# Shaping a minibinder against a Pvc16 N-terminal domain

The surface covered by the binder was a stretch of β-strands, bordered by loops and the end of a helix, on a Pvc16 N-terminal domain-containing protein from Pseudonocardiaceae. It presented arginines, threonines, acidic groups and an exposed phenylalanine. A 70-residue minibinder lay across it, making contact through its first two helices and the loop between them.

Target sequence: MITEVDDALRLLLGRSLPEGTAVRLDPPKPTWQTERPSNVIDLFLFGLRGSGPEKRPAAHRCRLSYLVTAHAGKVVDEHLLLDRALRTVIFATTLPADCLAGSLAETGEPVFLSVSDHDPGDLWSNLGMPARAAFVVTVSAAYPPDDRMVH

Starting binder: MSRRERRIAAIKVGLQSFFSSDEALEEFEDAMVEYMHGENKEKSLEKLKEIFKKNGKEKEFEEFKKLLLQ

Here is the predicted structure of the unmutated complex.
Amino acid sequence: MITEVDDALRLLLGRSLPEGTAVRLDPPKPTWQTERPSNVIDLFLFGLRGSGPEKRPAAHRCRLSYLVTAHAGKVVDEHLLLDRALRTVIFATTLPADCLAGSLAETGEPVFLSVSDHDPGDLWSNLGMPARAAFVVTVSAAYPPDDRMVH
Amino acid sequence: MSRRERRIAAIKVGLQSFFSSDEALEEFEDAMVEYMHGENKEKSLEKLKEIFKKNGKEKEFEEFKKLLLQ
Repeated sequence: MITEVDDALRLLLGRSLPEGTAVRLDPPKPTWQTERPSNVIDLFLFGLRGSGPEKRPAAHRCRLSYLVTAHAGKVVDEHLLLDRALRTVIFATTLPADCLAGSLAETGEPVFLSVSDHDPGDLWSNLGMPARAAFVVTVSAAYPPDDRMVH
Repeated sequence: MSRRERRIAAIKVGLQSFFSSDEALEEFEDAMVEYMHGENKEKSLEKLKEIFKKNGKEKEFEEFKKLLLQ
């Protein structure tokens, strides 16, 4: 399920961003400042939380939290990339069916997509890194209907 | 529109209505999951109505309901 969400986000963002922009799954790295200037959006999965109503009949769902950052040669270009990624998430509201594969497609369940009100400030502090412009995306997805956990 | 398409359209209204609050979004999402999987659609719909109401989104609930129930 997790890697299928990763792939779906890469497809959604990749097709909405300027040509030549890479969408990576990399965590924040101390070497960001020394990397060659390139157009990149990073999706760092930093939170996994079980979700759904406390009482059945809700399906087993997980909320995935991604830190979204942009990297380019100039700050203005980083802001343009972030703005475009942010707009894509705001207006998508759900992952489109053509981004879904495997168990995500098979469940028939909506995959909720939202911009979190989570301030990433504590995350930068916990990573020991200088703050960068970022936003948090929350994805709510269902696990497969088969509750046997043999994957 | 199929049932799936109606649900997606209604979900979009809900998610856009609660854009500024993770708490409201999570309440809506949980209630929506309960609606889709529960046996008591009327009870779940009343729960959804109350979520919209307490967030000042009563007008948006009427659009949501129309999309969901067409």

All structures were computed, and each outcome came from comparing modelled interfaces, with nothing measured. Every variant was built on the best design so far, called the baseline, and judged against it. Of the residues discussed, those numbered below 40 belong to the binder and the rest to the target.

## The connecting loop and the helices on either side

The binder was changed by Phe19Ala, and predicted binding was impaired. In the connecting loop, Phe19 had only grazed the target's Val115, while alanine grazed Asp117 instead. The binder shifted: helix 1 gained packing against Thr93 and Thr94, but Ile11 left Pro110, and Arg4 and Lys12 lost their hydrogen bonds to the target's backbone. The ring may have helped position the binder despite its light contact.

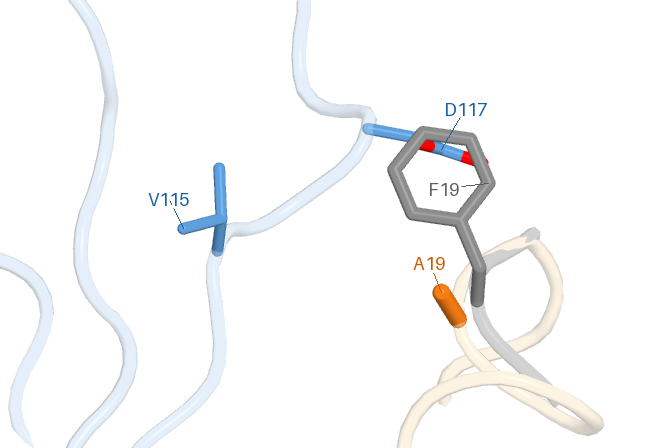
Phe19Ala near target Val115 and Asp117, with the old binder laid onto the new pose; the old side chain is gray, the new one orange and target residues blue. In every panel, a dashed line is a polar contact in that particular model; the text goes by what most predictions agree on, which may be fewer bonds.

The modelled affinity of the Gln16Leu + Met36Lys + His37Asn variant was far lower than the baseline's. Gln16 in helix 1 had rested on the target's Thr93, while in helix 2 Met36 had lain against Pro110 and His37 had hydrogen-bonded to Glu109. No reliable bound arrangement emerged. A charged lysine is generally a poor substitute for methionine against a proline ring, but no single replacement could be blamed.

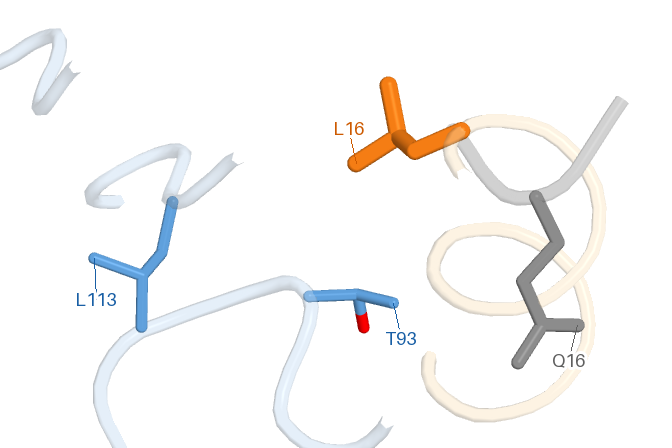
Gln16Leu near target Thr93 and Leu113, with the variant laid onto the earlier pose.

His37Asp yielded a binder predicted to grip the target much less firmly, and its placement became uncertain. Histidine can donate a hydrogen bond to the carboxylate of the target's Glu109. Aspartate normally cannot, and its negative charge would probably repel that partner.

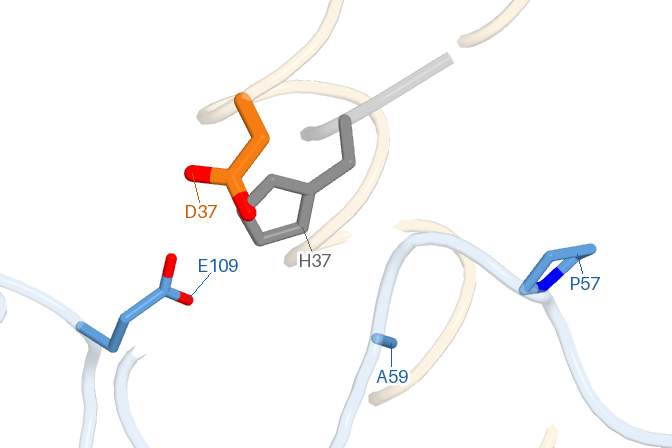
His37Asp with target Pro57, Ala59 and Glu109.

The computed outcome of Gln16Met for engagement of the target was a loss. Methionine lay against the target's Thr93 as glutamine had, while farther along helix 1, Arg4 lost its hydrogen bond to the backbone of Gly108. Greater hydrophobicity brought no evident benefit beside this threonine, and the local contacts did not explain the decline.

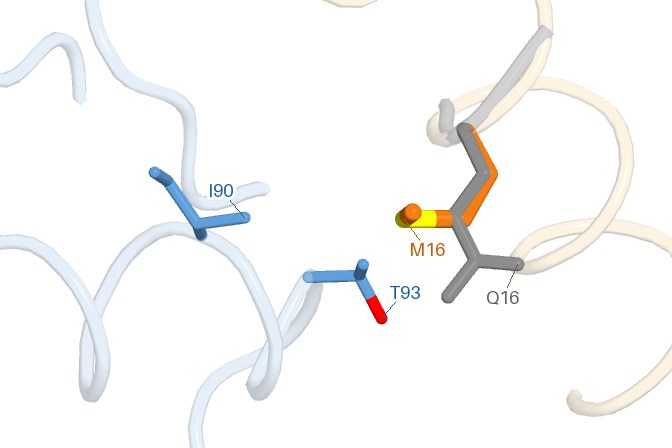
Gln16Met with target Ile90 and Thr93.

## The start of helix 1, the far end of helix 2 and the loop

With Arg4Thr, modelled binding dropped. The long arginine near the start of helix 1 had reached the backbone of the target's Gly108, and the variant could not be placed with confidence. Threonine was probably too short to span that gap, and its branched side chain is also less suited to a helix.

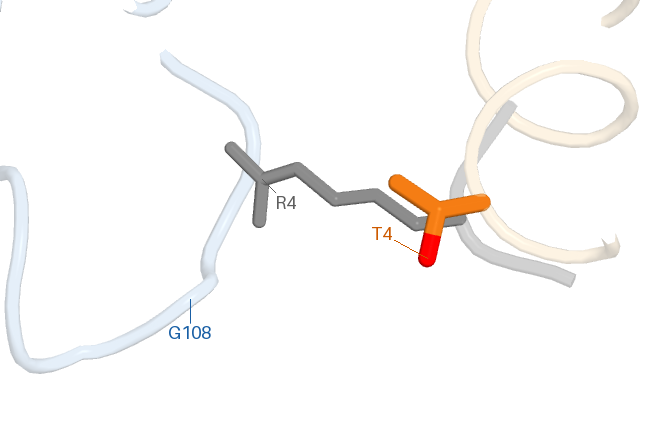
Arg4Thr near target Gly108, with the variant laid onto the earlier pose.

Val33Asp was introduced into helix 2, and a large impairment of predicted binding followed. Valine had nestled against the target's Arg61, whereas the variant had no dependable pose. An aspartate beside an arginine might look attractive, but much of an arginine side chain is hydrocarbon. The site seemed to call for nonpolar packing, where a carboxylate would pay a price for shedding water.

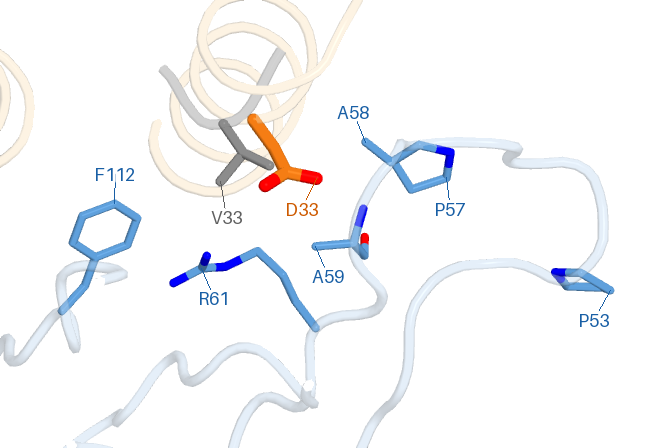
Val33Asp with target residues including Pro53, Arg61 and Phe112.

The affinity of His37Tyr was predicted to be far lower than that of the baseline. No trustworthy pose remained to show a counterpart of histidine's bond to the target's Glu109. Tyrosine can also donate a hydrogen bond, but from the tip of a longer, bulkier side chain. Together with the aspartate result, this suggested that both chemistry and reach mattered here.

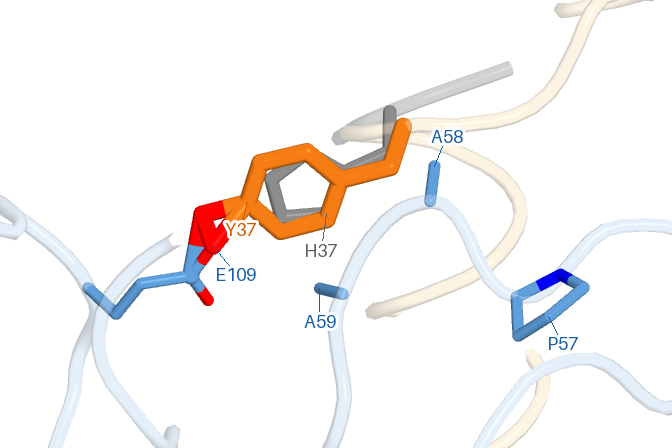
His37Tyr with target Pro57, Ala58, Ala59 and Glu109.

Phe19Leu gave a binder expected to hold the target much more weakly. Phenylalanine had brushed the target's Val115, and with leucine the binding arrangement was unresolved. Leucine fared worse than the smaller alanine, so hydrophobic bulk alone could not explain this position. The flat aromatic shape may have been what suited the loop.

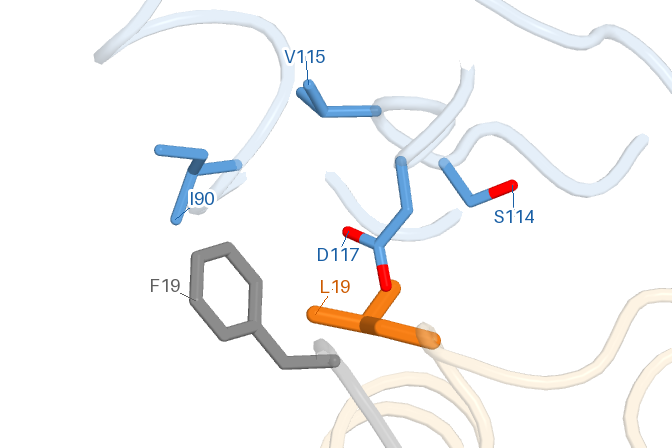
Phe19Leu with target Ile90, Ser114, Val115 and Asp117.

## The loop and the face toward the target's strands

For Ser20Gly, the predicted outcome was an improvement, and this variant became the baseline. Serine and glycine alike made only glancing contact with the target's Asp117. The gains lay elsewhere: Phe19 settled against Val115, and Lys12 formed a hydrogen bond to Thr94. Glycine permits backbone angles that other residues disfavor, which may have let the loop seat its neighboring ring more closely.

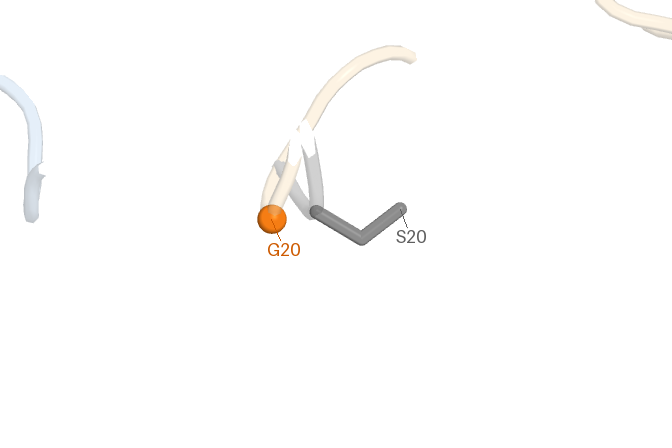
Ser20Gly, with no target residue close enough to be drawn.

With Lys12Tyr + Asp22Glu + Val33Thr, computed binding fell sharply. Lys12 had hydrogen-bonded to the target's Thr93, Thr94 and the backbone of Ala92. Asp22, at the start of helix 2, had bonded to Ser116 and the Asp117 backbone, despite the like charge nearby, and Val33 had touched Arg61 and Phe112. The variant lacked a credible pose. A longer acid could have upset the fit at position 22, and threonine added polarity to a nonpolar contact, but the effects could not be separated.

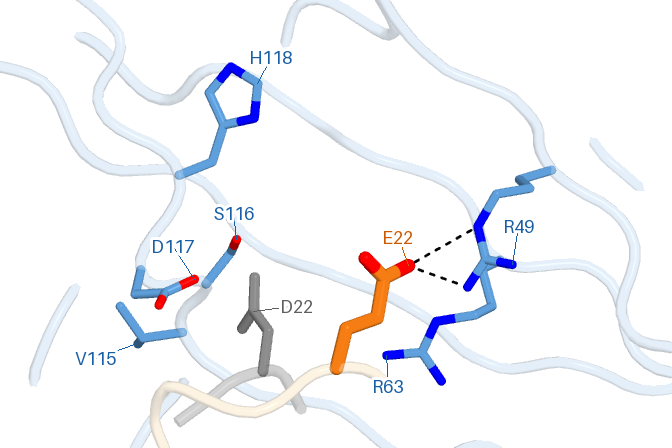
Asp22Glu with target residues including Arg49, Arg63, Ser116 and Asp117.

The binder was altered by Ser21Arg + Glu29Arg + Val33Glu, and predicted binding was severely impaired, with no settled placement. Ser21 in the loop had merely skimmed the target's Asp117, whereas Glu29 in helix 2 had formed a salt bridge with Arg63 and rested on Phe112. Arginine at 29 would bring like charges together, and glutamate at 33 would put a charge where valine had packed. Either was a plausible cause, though neither was isolated.

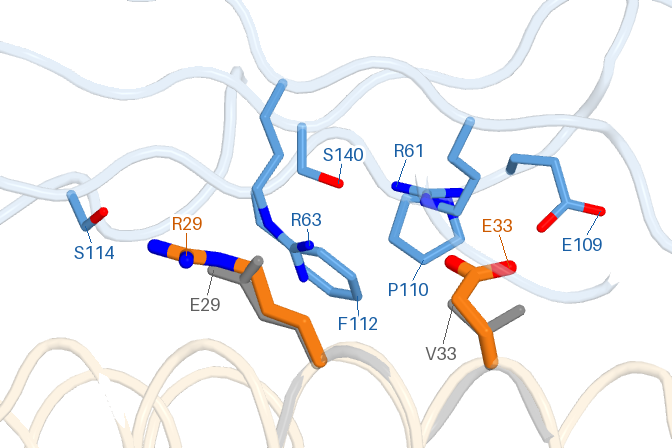
Glu29Arg and Val33Glu near target residues including Arg61, Arg63 and Phe112, with the variant laid onto the earlier pose.

## The helices around the target's Phe112 and threonines

Leu15Ala + Phe19Lys + Glu29Arg had a far lower modelled affinity than the baseline. Leu15 in helix 1 had lain on the target's Thr93 and Phe112, Phe19 on Ile90 and Val115, and Glu29 had paired with Arg63. The variant's position on the target was uncertain. It had shortened one nonpolar side chain, made another charged and reversed an ion pair's binder charge, so the loss could not be apportioned from this result alone.

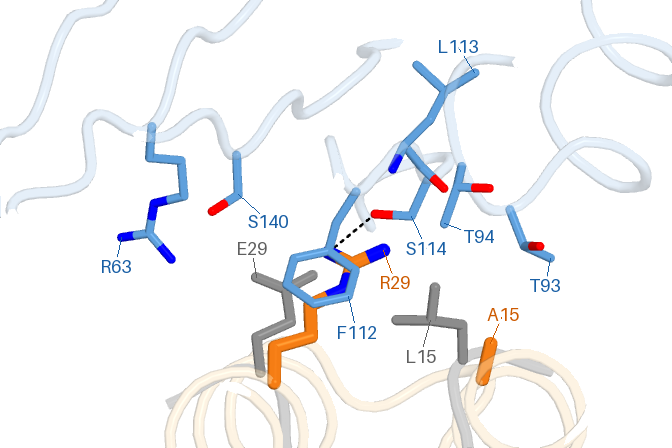
Glu29Arg and Leu15Ala with target residues including Arg63, Thr93, Thr94 and Phe112.

Leu15Ala alone yielded a binder predicted to grip much more firmly, and it became the baseline. Alanine kept the contact with the target's Thr93 but no longer reached Phe112, against which Met32 of helix 2 now packed. Lys12 lost its hydrogen bonds to Ala92, Thr93 and Thr94, so these were apparently dispensable. The smaller side chain may have relieved crowding and let the helices settle around the target's ring. The preceding loss therefore pointed to Phe19Lys, Glu29Arg or their combination.

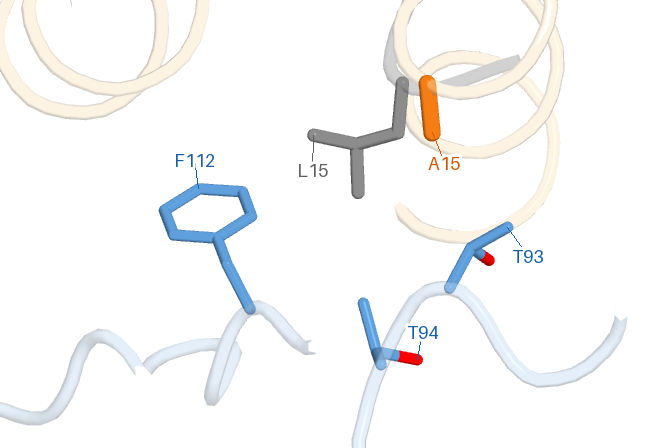
Leu15Ala with target Thr93, Thr94 and Phe112.

The computed result of Arg7His + Glu29Gln + Met32Phe was an improvement, and all three were carried into the baseline. Position 7 in helix 1 had no lasting target contact before or after. Gln29 replaced the salt bridge to Arg63 with a hydrogen bond and stayed against Phe112, while Phe32 touched that ring more lightly than methionine had. Elsewhere, Glu26 gained a salt bridge to Arg63, and Ile11 came to rest on Thr94. Glu26 may have compensated for the charge removed at 29, but no single replacement could be credited.

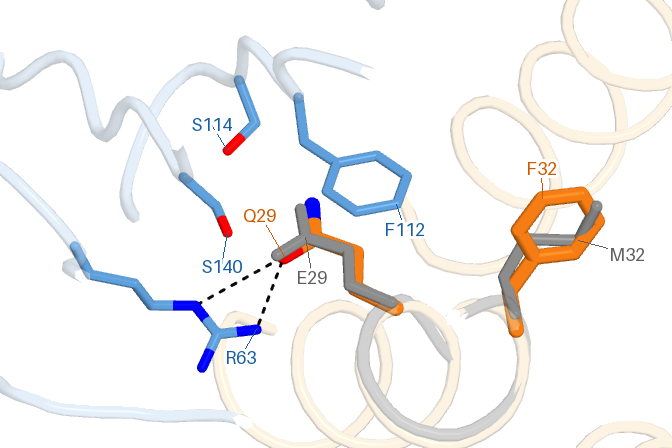
Glu29Gln and Met32Phe with target Arg63, Phe112, Ser114 and Ser140.

With Lys12Tyr on its own, predicted binding dropped steeply. Lysine had by then only brushed the target's Phe91 and Thr93, whereas tyrosine pressed against Thr94 and Phe112. The binder shifted, bringing Gln16 onto Thr93 but pulling Ile8 off Thr94 and Ile11 off both Thr94 and Pro110. The new ring seemed to win its contacts by displacing better ones, which also fitted the poor showing of the earlier combination containing it.

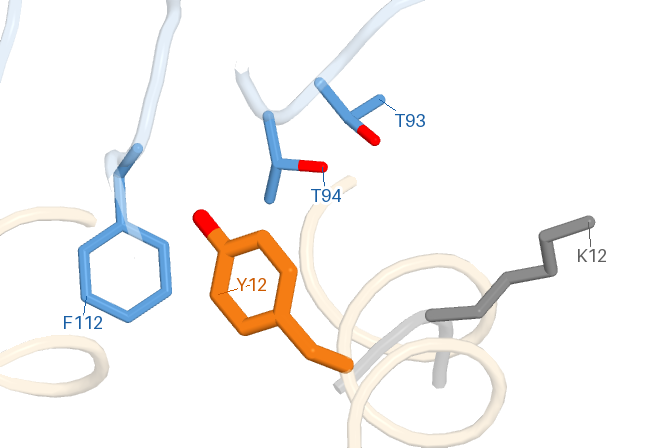
Lys12Tyr with target Thr93, Thr94 and Phe112, with the old binder laid onto the new pose.

Leu25Gly was made in helix 2, and a large loss of modelled binding followed. Leucine had made only marginal contact with the target's Ser114, yet the variant had no reliable pose. That contact hardly explained the result. Glycine may have destabilized the helix or removed packing within the binder, costs quite different from those in a loop.

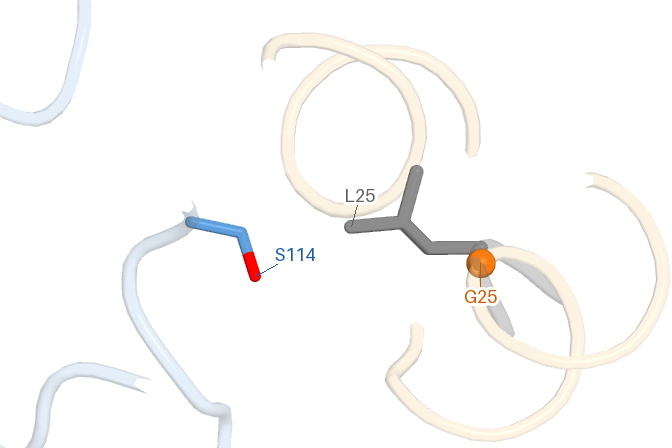
Leu25Gly near target Ser114, with the variant laid onto the earlier pose.

## The interface as a whole

The best design carried Arg7His + Leu15Ala + Ser20Gly + Glu29Gln + Met32Phe. It was predicted to bind far better than the starting binder, with a confidently modelled interface.

Final binder: MSRRERHIAAIKVGAQSFFGSDEALEEFQDAFVEYMHGENKEKSLEKLKEIFKKNGKEKEFEEFKKLLLQ

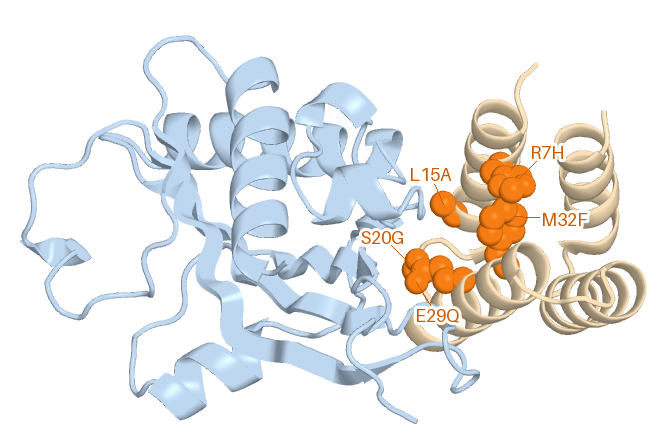
The final complex, with the target in pale blue, the binder in pale orange and side chains that differ from the start as orange spheres.

The predictions favored a closely fitted nonpolar center. The binder's Ile8 and Ile11 covered the target's Thr94, Ile11 and Met36 met Pro110, and Ile11, Gln29 and Val33 surrounded Phe112. Small, nonpolar Val33 also lay against Pro53 and Arg61. Alanine was preferred to leucine at 15, facing Thr93, and the loop did best with an aromatic Phe19 against Ile90 and glycine at 20.

Around this center, the favored design supplied matched polar partners. The binder's Glu26 paired with the target's Arg49 and Arg63, with Asp30 and neutral Gln29 also engaging Arg63. Asp22 bonded to Ser116 and the Asp117 backbone, and His37 to Glu109. Of these polar positions, only 37 was varied on its own, so the others' roles rested mainly on modelled contacts.

The predictions argued against an acid at 33, aspartate or tyrosine at 37, tyrosine at 12, alanine or leucine at 19 and glycine at 25. They also preferred the original Arg4 to threonine and Gln16 to methionine. Arginine at 29, facing the target's Arg63, was disfavored too, though it appeared only in combinations.